TusC is a subunit of a sulfurtransferase complex from Gammaproteobacteria. The site considered here is a largely helical surface, where aliphatic and aromatic side chains lie among several charged ones.

Target sequence: MDNQTQTKKQSISLIARRAPYGSGAARQTLDIAFAAAVFERPLNYIFLGDGVYQLLSKQAPEAIKNKPHGAALETLELYGIDEVYVHRNSLLQRALSEDELVCKVTLIDDCTLKELVAESIHVINL

The starting design is a three-helix minibinder of 64 residues: SPEAVREVREAFDRLFERIEREYPGLFREPSYRGRAEEDLRFRRDVLENADYWYRLGLRLATAQ

Predicted complex (target, then binder):
Amino acid sequence: MDNQTQTKKQSISLIARRAPYGSGAARQTLDIAFAAAVFERPLNYIFLGDGVYQLLSKQAPEAIKNKPHGAALETLELYGIDEVYVHRNSLLQRALSEDELVCKVTLIDDCTLKELVAESIHVINL
Amino acid sequence: SPEAVREVREAFDRLFERIEREYPGLFREPSYRGRAEEDLRFRRDVLENADYWYRLGLRLATAQ
């Protein structure tokens, strides 16, 4: 008997995979994260690929001009967004380390990423 | 719509009350000034753009 099936996790996985400049996708995922906090929706905020650049504390000059984005990410914990995940290989492939990020994160490998997504009731991939 | 505005405001007020409970006196801390400005900007944005935030809430409920 599997009680986990009857109490399915209600989490939404939000995958942030684009850099903080250009298309506006980074802002859209950030808005969705704050909306989850306002409406009390459990959220896994997952940074993957170029999305890891959104979390840098020391960014390129153009990233510095995008200050409201970085400052908002620093407030995630205050609003109860504690499930912030960063794909380990995405950092390694970009020669980045956890020390360079603006907030506390949980580093995950490919296996854990698949598990988080598989356990989520919804996935938003931007 | 007036219903959307009410729902967004009630959800936001509940969130703010939780923050006050978990971090009592935070807004009075001299070291919080920079983040306080960002929090006030967020609160204004929610109140002035309630339909936008309501639609985001619906999207989260329907996973679109």
């Amino acid at each position: 008997m599997d009680n986990q099936t009857q109490t399915k996790k209600q989490s939404i996985s939000l995958i942030a995979r684009r850099a903080p400049y250009g298309s506006g996708a980074a802002r859209q995922t950030l808005d969705i994260a704050f909306a989850a906090a306002v409406f009390e929706r459990p959220l896994n905020y997952i940074f993957l690929g170029d999305g890891v650049y959104q979390l840098l504390s020391k960014q390129a000059p153009e990233a510095i001009k995008n200050k409201p984005h970085g400052a908002a990410l620093e407030t995630l914990e205050l609003y109860g967004i504690d499930e912030v995940y960063v794909h380990r290989n995405s950092l390694l492939q970009r020669a980045l380390s956890e020390d360079e990020l603006v907030c506390k994160v949980t580093l995950i490998d490919d296996c854990t990423l698949k598990e988080l997504v598989a356990e989520s009731i919804h996935v938003i991939n931007l | 719509s007036p219903e959307a505005v009410r729902e967004v405001r009630e959800a936001f007020d509940r969130l703010f009350e939780r923050i006050e409970r978990e971090y009592p006196g935070l807004f009075r801390e001299p070291s919080y000034r920079g983040r306080a400005e960002e929090d006030l900007r967020f609160r204004r944005d929610v109140l002035e753009n309630a339909d936008y935030w309501y639609r985001l809430g619906l999207r989260l409920a329907t996973a679109q």

All structures and binding outcomes described here are computational estimates, and none has been measured. Each mutant is made from, and compared with, the working design, meaning the best design so far.

## Position 16

Phe16→Met likely disfavors complex formation strongly. Phe16, in the binder's first helix, has no steady contact with TusC, yet the mutant cannot be placed reliably on the target. The contacts do not explain this, although the ring may support the binder's own fold.

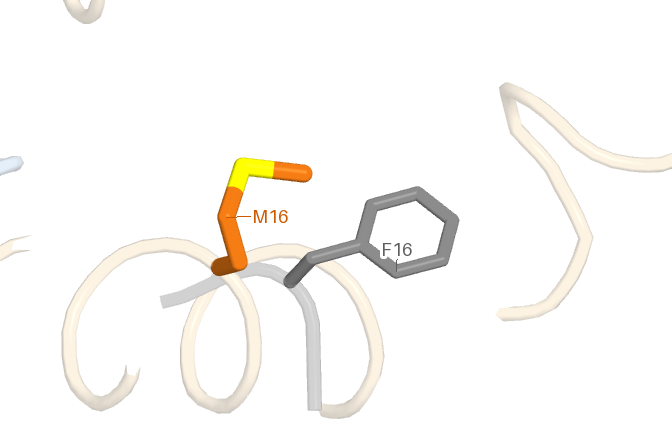
Phe16→Met overlaid on the working design's pose, with the old side chain gray and the new one orange; target residues, blue in close-ups, are too distant to appear. Throughout, dashed lines are the polar contacts of just the one model drawn; the description keeps to bonds found in a majority of the models.

## Position 60

Introduced into this binder, Leu60→Phe is a predicted setback for binding. From the third helix, leucine nestles against target Ile12, Ala35, Ala36 and Arg41. Phenylalanine yields no dependable model of the complex, suggesting that a larger, rigid ring fits this spot poorly.

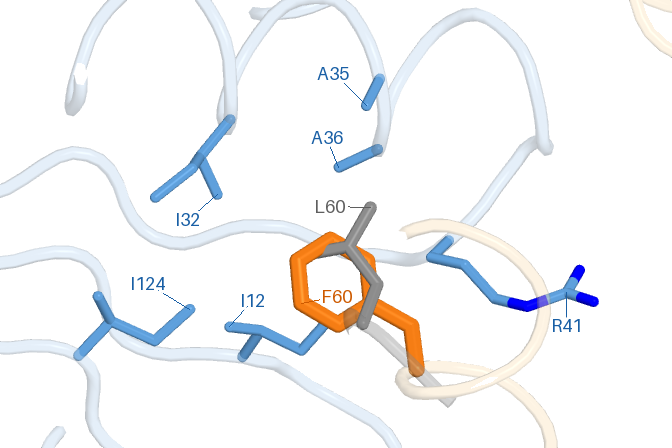
Leu60→Phe with target Ile12, Ile32, Ala35, Ala36, Arg41 and Ile124.

## Positions 11 and 62

Following Ala11→Gln and Thr62→Gln, predicted affinity decreases sharply. Ala11 in the first helix rests against target Val38 and Phe39, while Thr62 in the third only grazes target His122. The mutant's placement is uncertain. A long polar side chain may suit the hydrophobic pair poorly, but the two mutations cannot be judged separately.

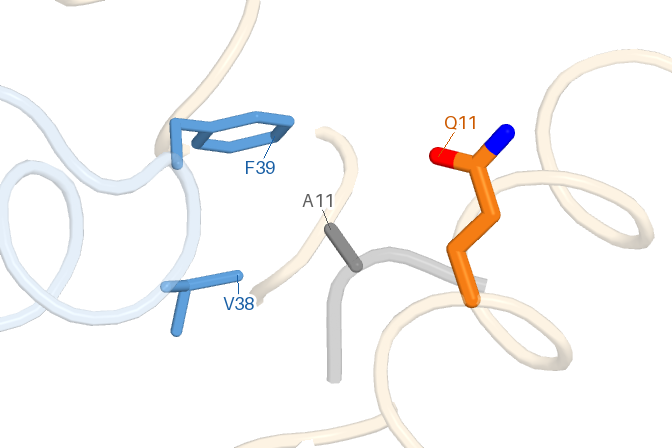
Ala11→Gln overlaid on the working design's pose, beside target Val38 and Phe39.

## Position 19

Ile19→Leu is expected to weaken binding greatly. Isoleucine in the first helix lies against target Leu78 and Tyr79, whereas its isomer gives no convincing bound arrangement. Size and hydrophobicity hardly change, so the position of the branch probably matters.

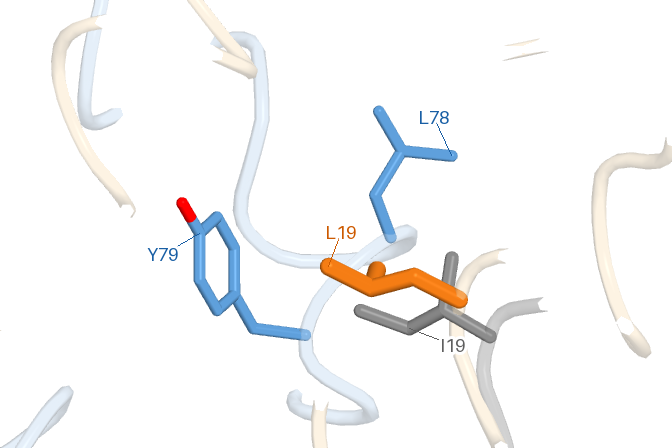
Ile19→Leu with target Leu78 and Tyr79.

## Positions 7 and 22

For Glu7→Thr with Glu22→Arg, the predicted binding outlook is strongly positive. Neither first-helix glutamate has a steady partner on TusC. In the mutant, Thr7 brushes target Phe39 and Arg22 forms a salt bridge with target Asp82. Binder Arg18 also engages, pairing with target Glu40 and hydrogen-bonding to the backbone of target Ala37, while binder Leu15 and Leu26 ease away from target Val38 and Leu78, respectively.

A more positive helix plausibly complements the site's acidic residues, though neither mutation can take sole credit. Both are carried forward.

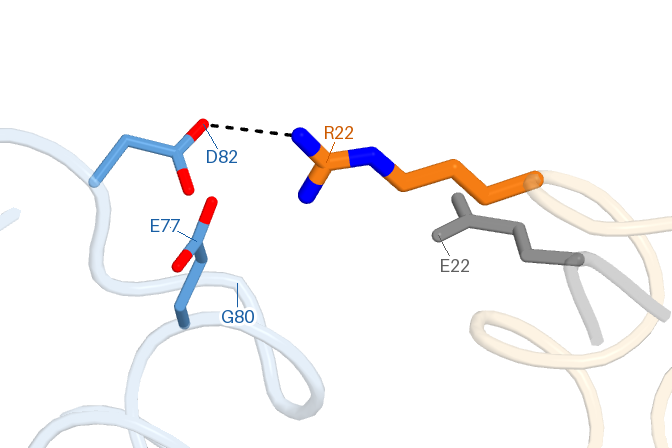
Glu22→Arg with target Glu77, Gly80 and Asp82.

## Positions 39 and 42

The Asp39→Glu, Phe42→Asn mutant is predicted to bind far worse. In the second helix, Glu39 keeps aspartate's hydrogen bond to target Tyr79 and also reaches Leu78. Phe42 covers target Phe34 and Tyr79, but Asn42 only skims the tyrosine, which also loses contact with binder Ile19. Lost aromatic packing is a plausible cause, though it is not tested alone.

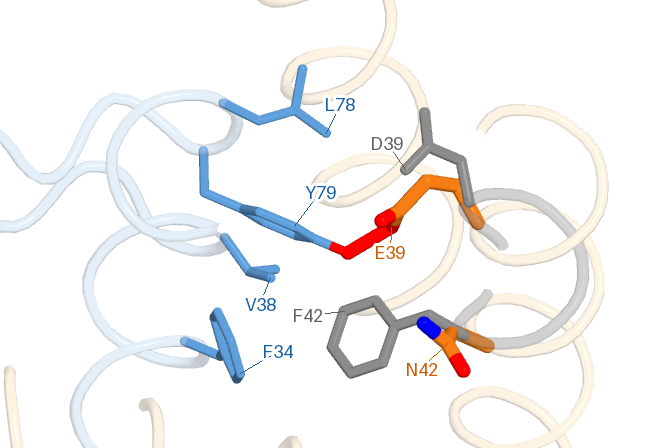
Asp39→Glu and Phe42→Asn with target Phe34, Val38, Leu78 and Tyr79.

## Positions 35 and 42

Arg35→Tyr with Phe42→Asp is expected to disfavor complex formation strongly. Arg35, in the second helix, hydrogen-bonds to target Thr75 and lies along Leu78, while binder Phe42 meets the target's aromatic pair. Neither replacement holds a steady contact, so either loss could contribute.

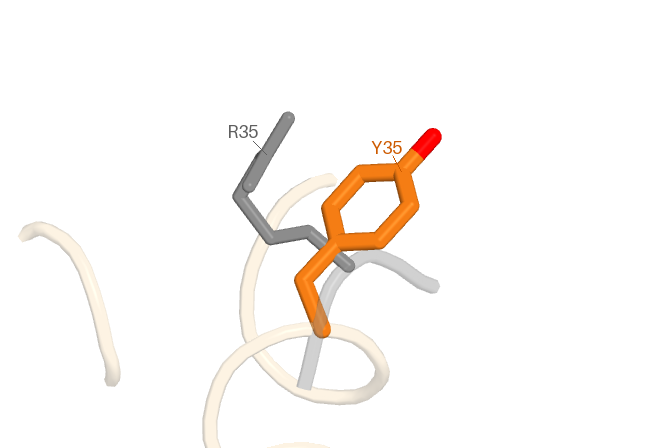
Arg35→Tyr, with the earlier binder overlaid on the mutant's pose and no target residue near enough to draw.

## Position 22

Arg22→Pro is a large setback for predicted binding. The salt bridge to target Asp82 disappears, as do the contacts of binder Tyr23 with target Leu78 and binder Arg35 with target Thr75. New packing by binder Glu38 against target Ala71 and Ala72 does not compensate. Proline lacks a backbone amide hydrogen, so it may distort the end of the helix as well as remove a charge.

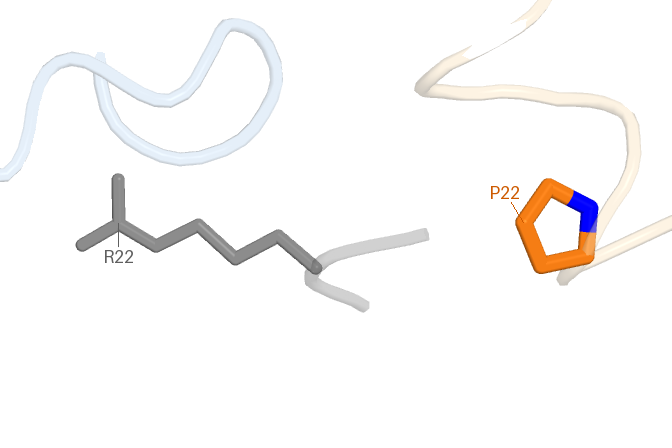
Arg22→Pro, with the earlier binder overlaid on the mutant's pose and no target residue within drawing range.

## Position 53

After Trp53→Leu, computed affinity falls steeply. The third-helix tryptophan spans target Asp31, Phe34 and Ala35, and without it no reliable complex emerges. Leucine is probably too small to replace the broad indole face.

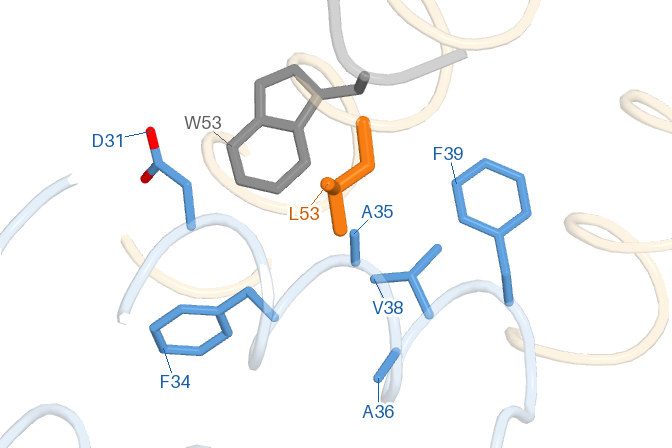
Trp53→Leu overlaid on the working design's pose, with target Asp31, Phe34, Ala35, Ala36, Val38 and Phe39.

## Position 11

The modelled effect of Ala11→Ile is to weaken binding greatly. Alanine fits against target Val38 and Phe39, whereas isoleucine leaves the binding mode unresolved. Because the replacement is also hydrophobic, its bulk or its lower helix propensity is the likely problem.

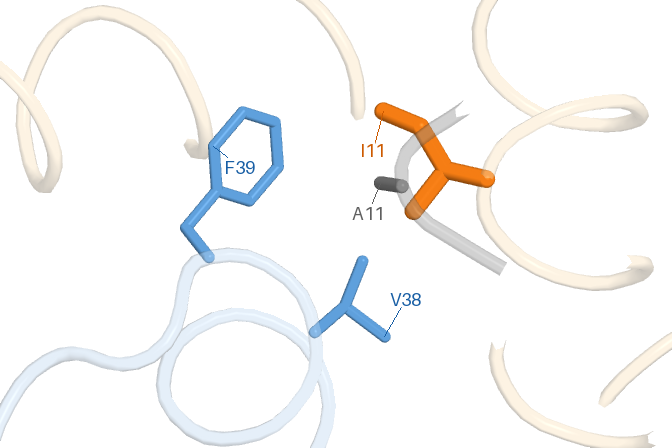
Ala11→Ile with target Val38 and Phe39.

## Positions 11 and 35

For Ala11→Tyr with Arg35→Lys, the computed outlook is strongly negative. Tyr11 retains alanine's partners and adds target Glu40, but neighboring binder Phe12 loses target Val38. Lys35 preserves the positive charge without holding target Thr75 or Leu78. Crowding by the ring and loss of the guanidinium group could each be responsible.

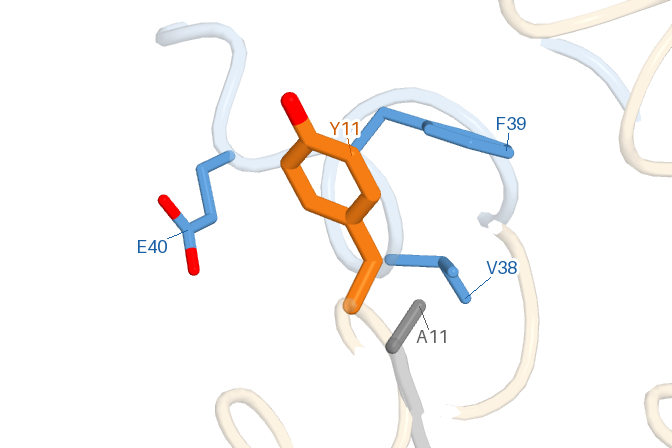
Ala11→Tyr with target Val38, Phe39 and Glu40.

## Positions 23 and 26

The Tyr23→Ile, Leu26→Asp mutant is expected to bind much worse. Both positions lie in the loop after the first helix. Ile23 still meets target Leu78, but Asp26 gives up leucine's light touch there, and binder Arg35 loses its hydrogen bond to target Thr75. The altered loop may position the adjoining helix less well.

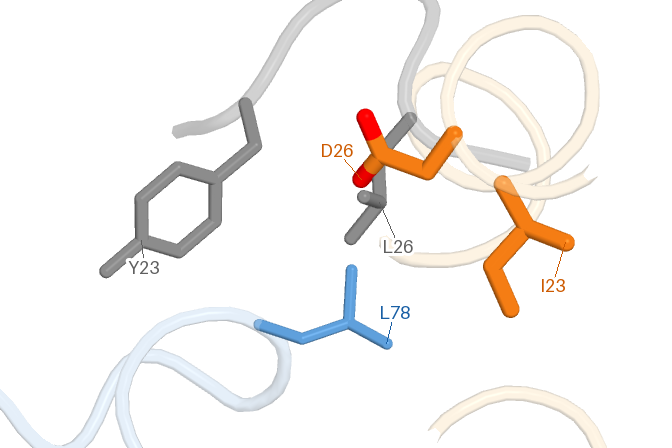
Tyr23→Ile and Leu26→Asp near target Leu78, with the earlier binder overlaid on the mutant's pose.

## Position 59

Arg59→Glu is predicted to leave complex formation essentially unaffected. This third-helix arginine only grazes target Ile32 and Ile124, and glutamate is similarly tenuous at target His122. Such marginal contact may explain why charge reversal is tolerated. The working design keeps arginine.

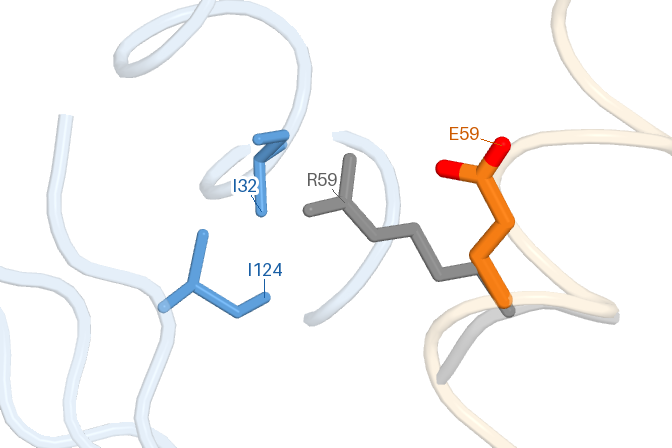
Arg59→Glu with target Ile32 and Ile124.

## Position 60 revisited

Introduced into this binder, Leu60→Tyr is a major predicted setback. Tyrosine leaves leucine's partners for target Ile32 and Ile124, giving up a backbone hydrogen bond to target Arg41. Farther off, binder Arg35 releases target Thr75 and Leu78. As with phenylalanine, the ring seems unable to fit where leucine does.

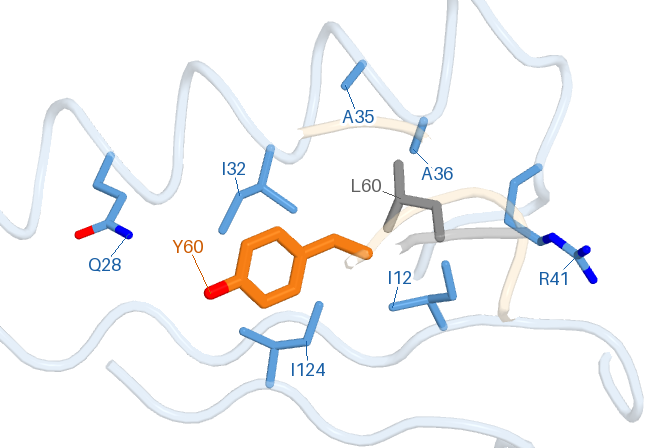
Leu60→Tyr with target Ile12, Gln28, Ile32, Ala35, Ala36, Arg41 and Ile124.

## Position 64

Following Gln64→Ala, predicted affinity is about maintained. The binder's terminal residue trades a faint contact with target Ile121 for another with His122, so it probably contributes little either way. Glutamine is retained.

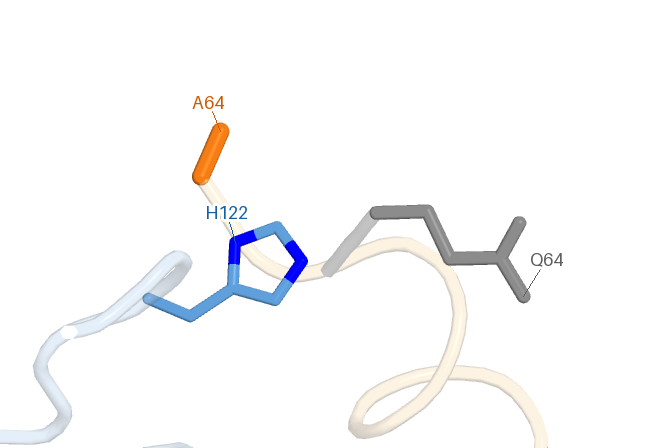
Gln64→Ala near target His122, with the earlier binder overlaid on the mutant's pose.

## Position 12

Phe12→Leu is predicted to strengthen binding. Both side chains reach target Val38 from the first helix, but with leucine, binder Leu15 and Phe42 also meet that valine, and binder Phe16 settles against target Tyr79. The smaller residue may let its neighbors close in. Leu15 regains its contact in several poorer mutants too, so that alone is unlikely to explain the gain. Leu12 joins the working design.

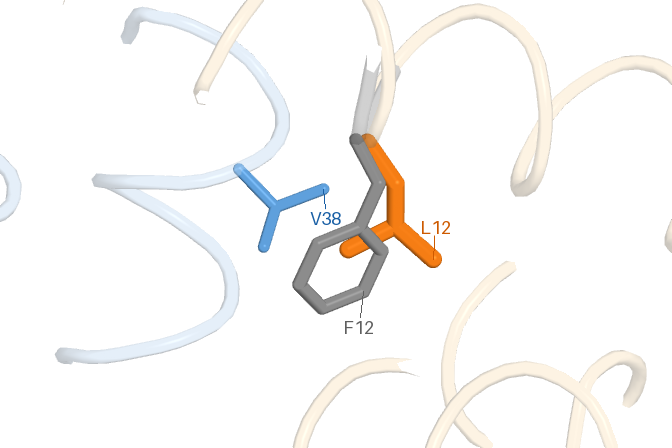
Phe12→Leu with target Val38.

## Positions 52 and 56

For Tyr52→Arg with Leu56→Glu, the modelled binding outlook is strongly negative. In the third helix, Tyr52 hydrogen-bonds to target Asp31, and Leu56 lies against target Asp31 and Ala35. Arg52 finds no steady partner despite its complementary charge, and Glu56 keeps only the alanine. The binder shifts, and its Trp53 also loses the aspartate. Repulsion between Glu56 and target Asp31 may contribute, but neither mutation is isolated.

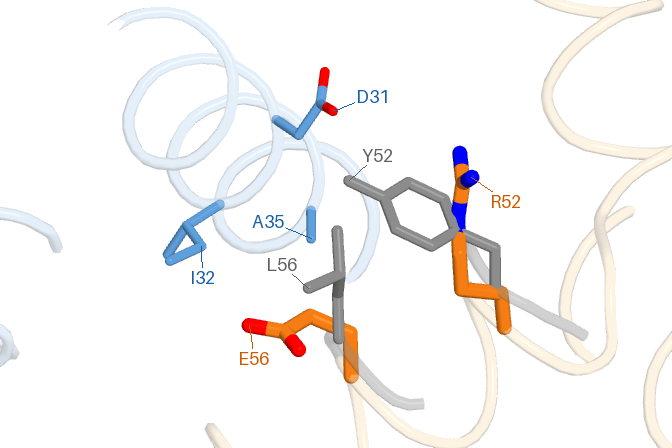
Tyr52→Arg and Leu56→Glu with target Asp31, Ile32 and Ala35.

## What TusC asks of a binder

The best design overall carries Glu7→Thr, Phe12→Leu and Glu22→Arg, and is predicted to bind far better than the start, with a confidently modelled interface.

Its sequence is: SPEAVRTVREALDRLFERIERRYPGLFREPSYRGRAEEDLRFRRDVLENADYWYRLGLRLATAQ

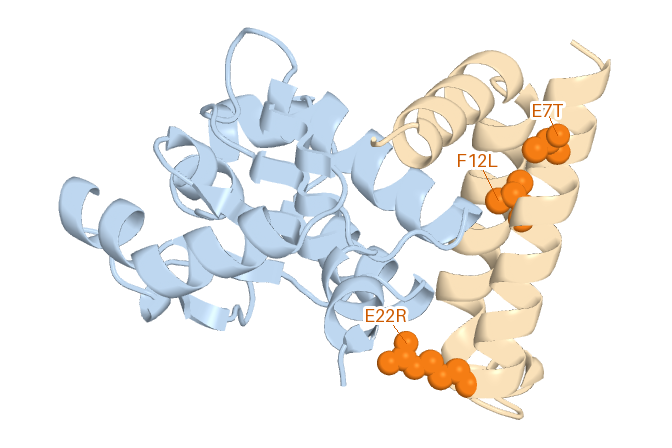
The final complex, with TusC pale blue, the binder pale orange and side chains that differ from the start as orange spheres.

The predictions favor closely fitted hydrophobic side chains. Around target Val38 and Phe39, that means a small Ala11 and leucine over phenylalanine at binder position 12. Target Leu78 and Tyr79 are covered by the binder's β-branched Ile19 together with Leu15, Phe16, Tyr23 and Phe42. Around target Ala35, the preferred binder offers a broad Trp53 and leucines at 56 and 60.

Polar contacts complete the favored interface: binder Arg18 and Arg22 pair with target Glu40 and Asp82, while binder Arg35, Asp39 and Tyr52 hydrogen-bond to target Thr75, Tyr79 and Asp31, respectively. Support for binder positions 23, 35, 39, 42, 52 and 56 comes only from paired mutations, and positions 15 and 18 are never varied.

Binder positions 59 and 64 tolerate the changes tried. The predictions argue against bulk at 11, proline at 22, a smaller residue at 53 and aromatic rings at 60, and even against such conservative replacements as methionine at 16 or leucine at 19.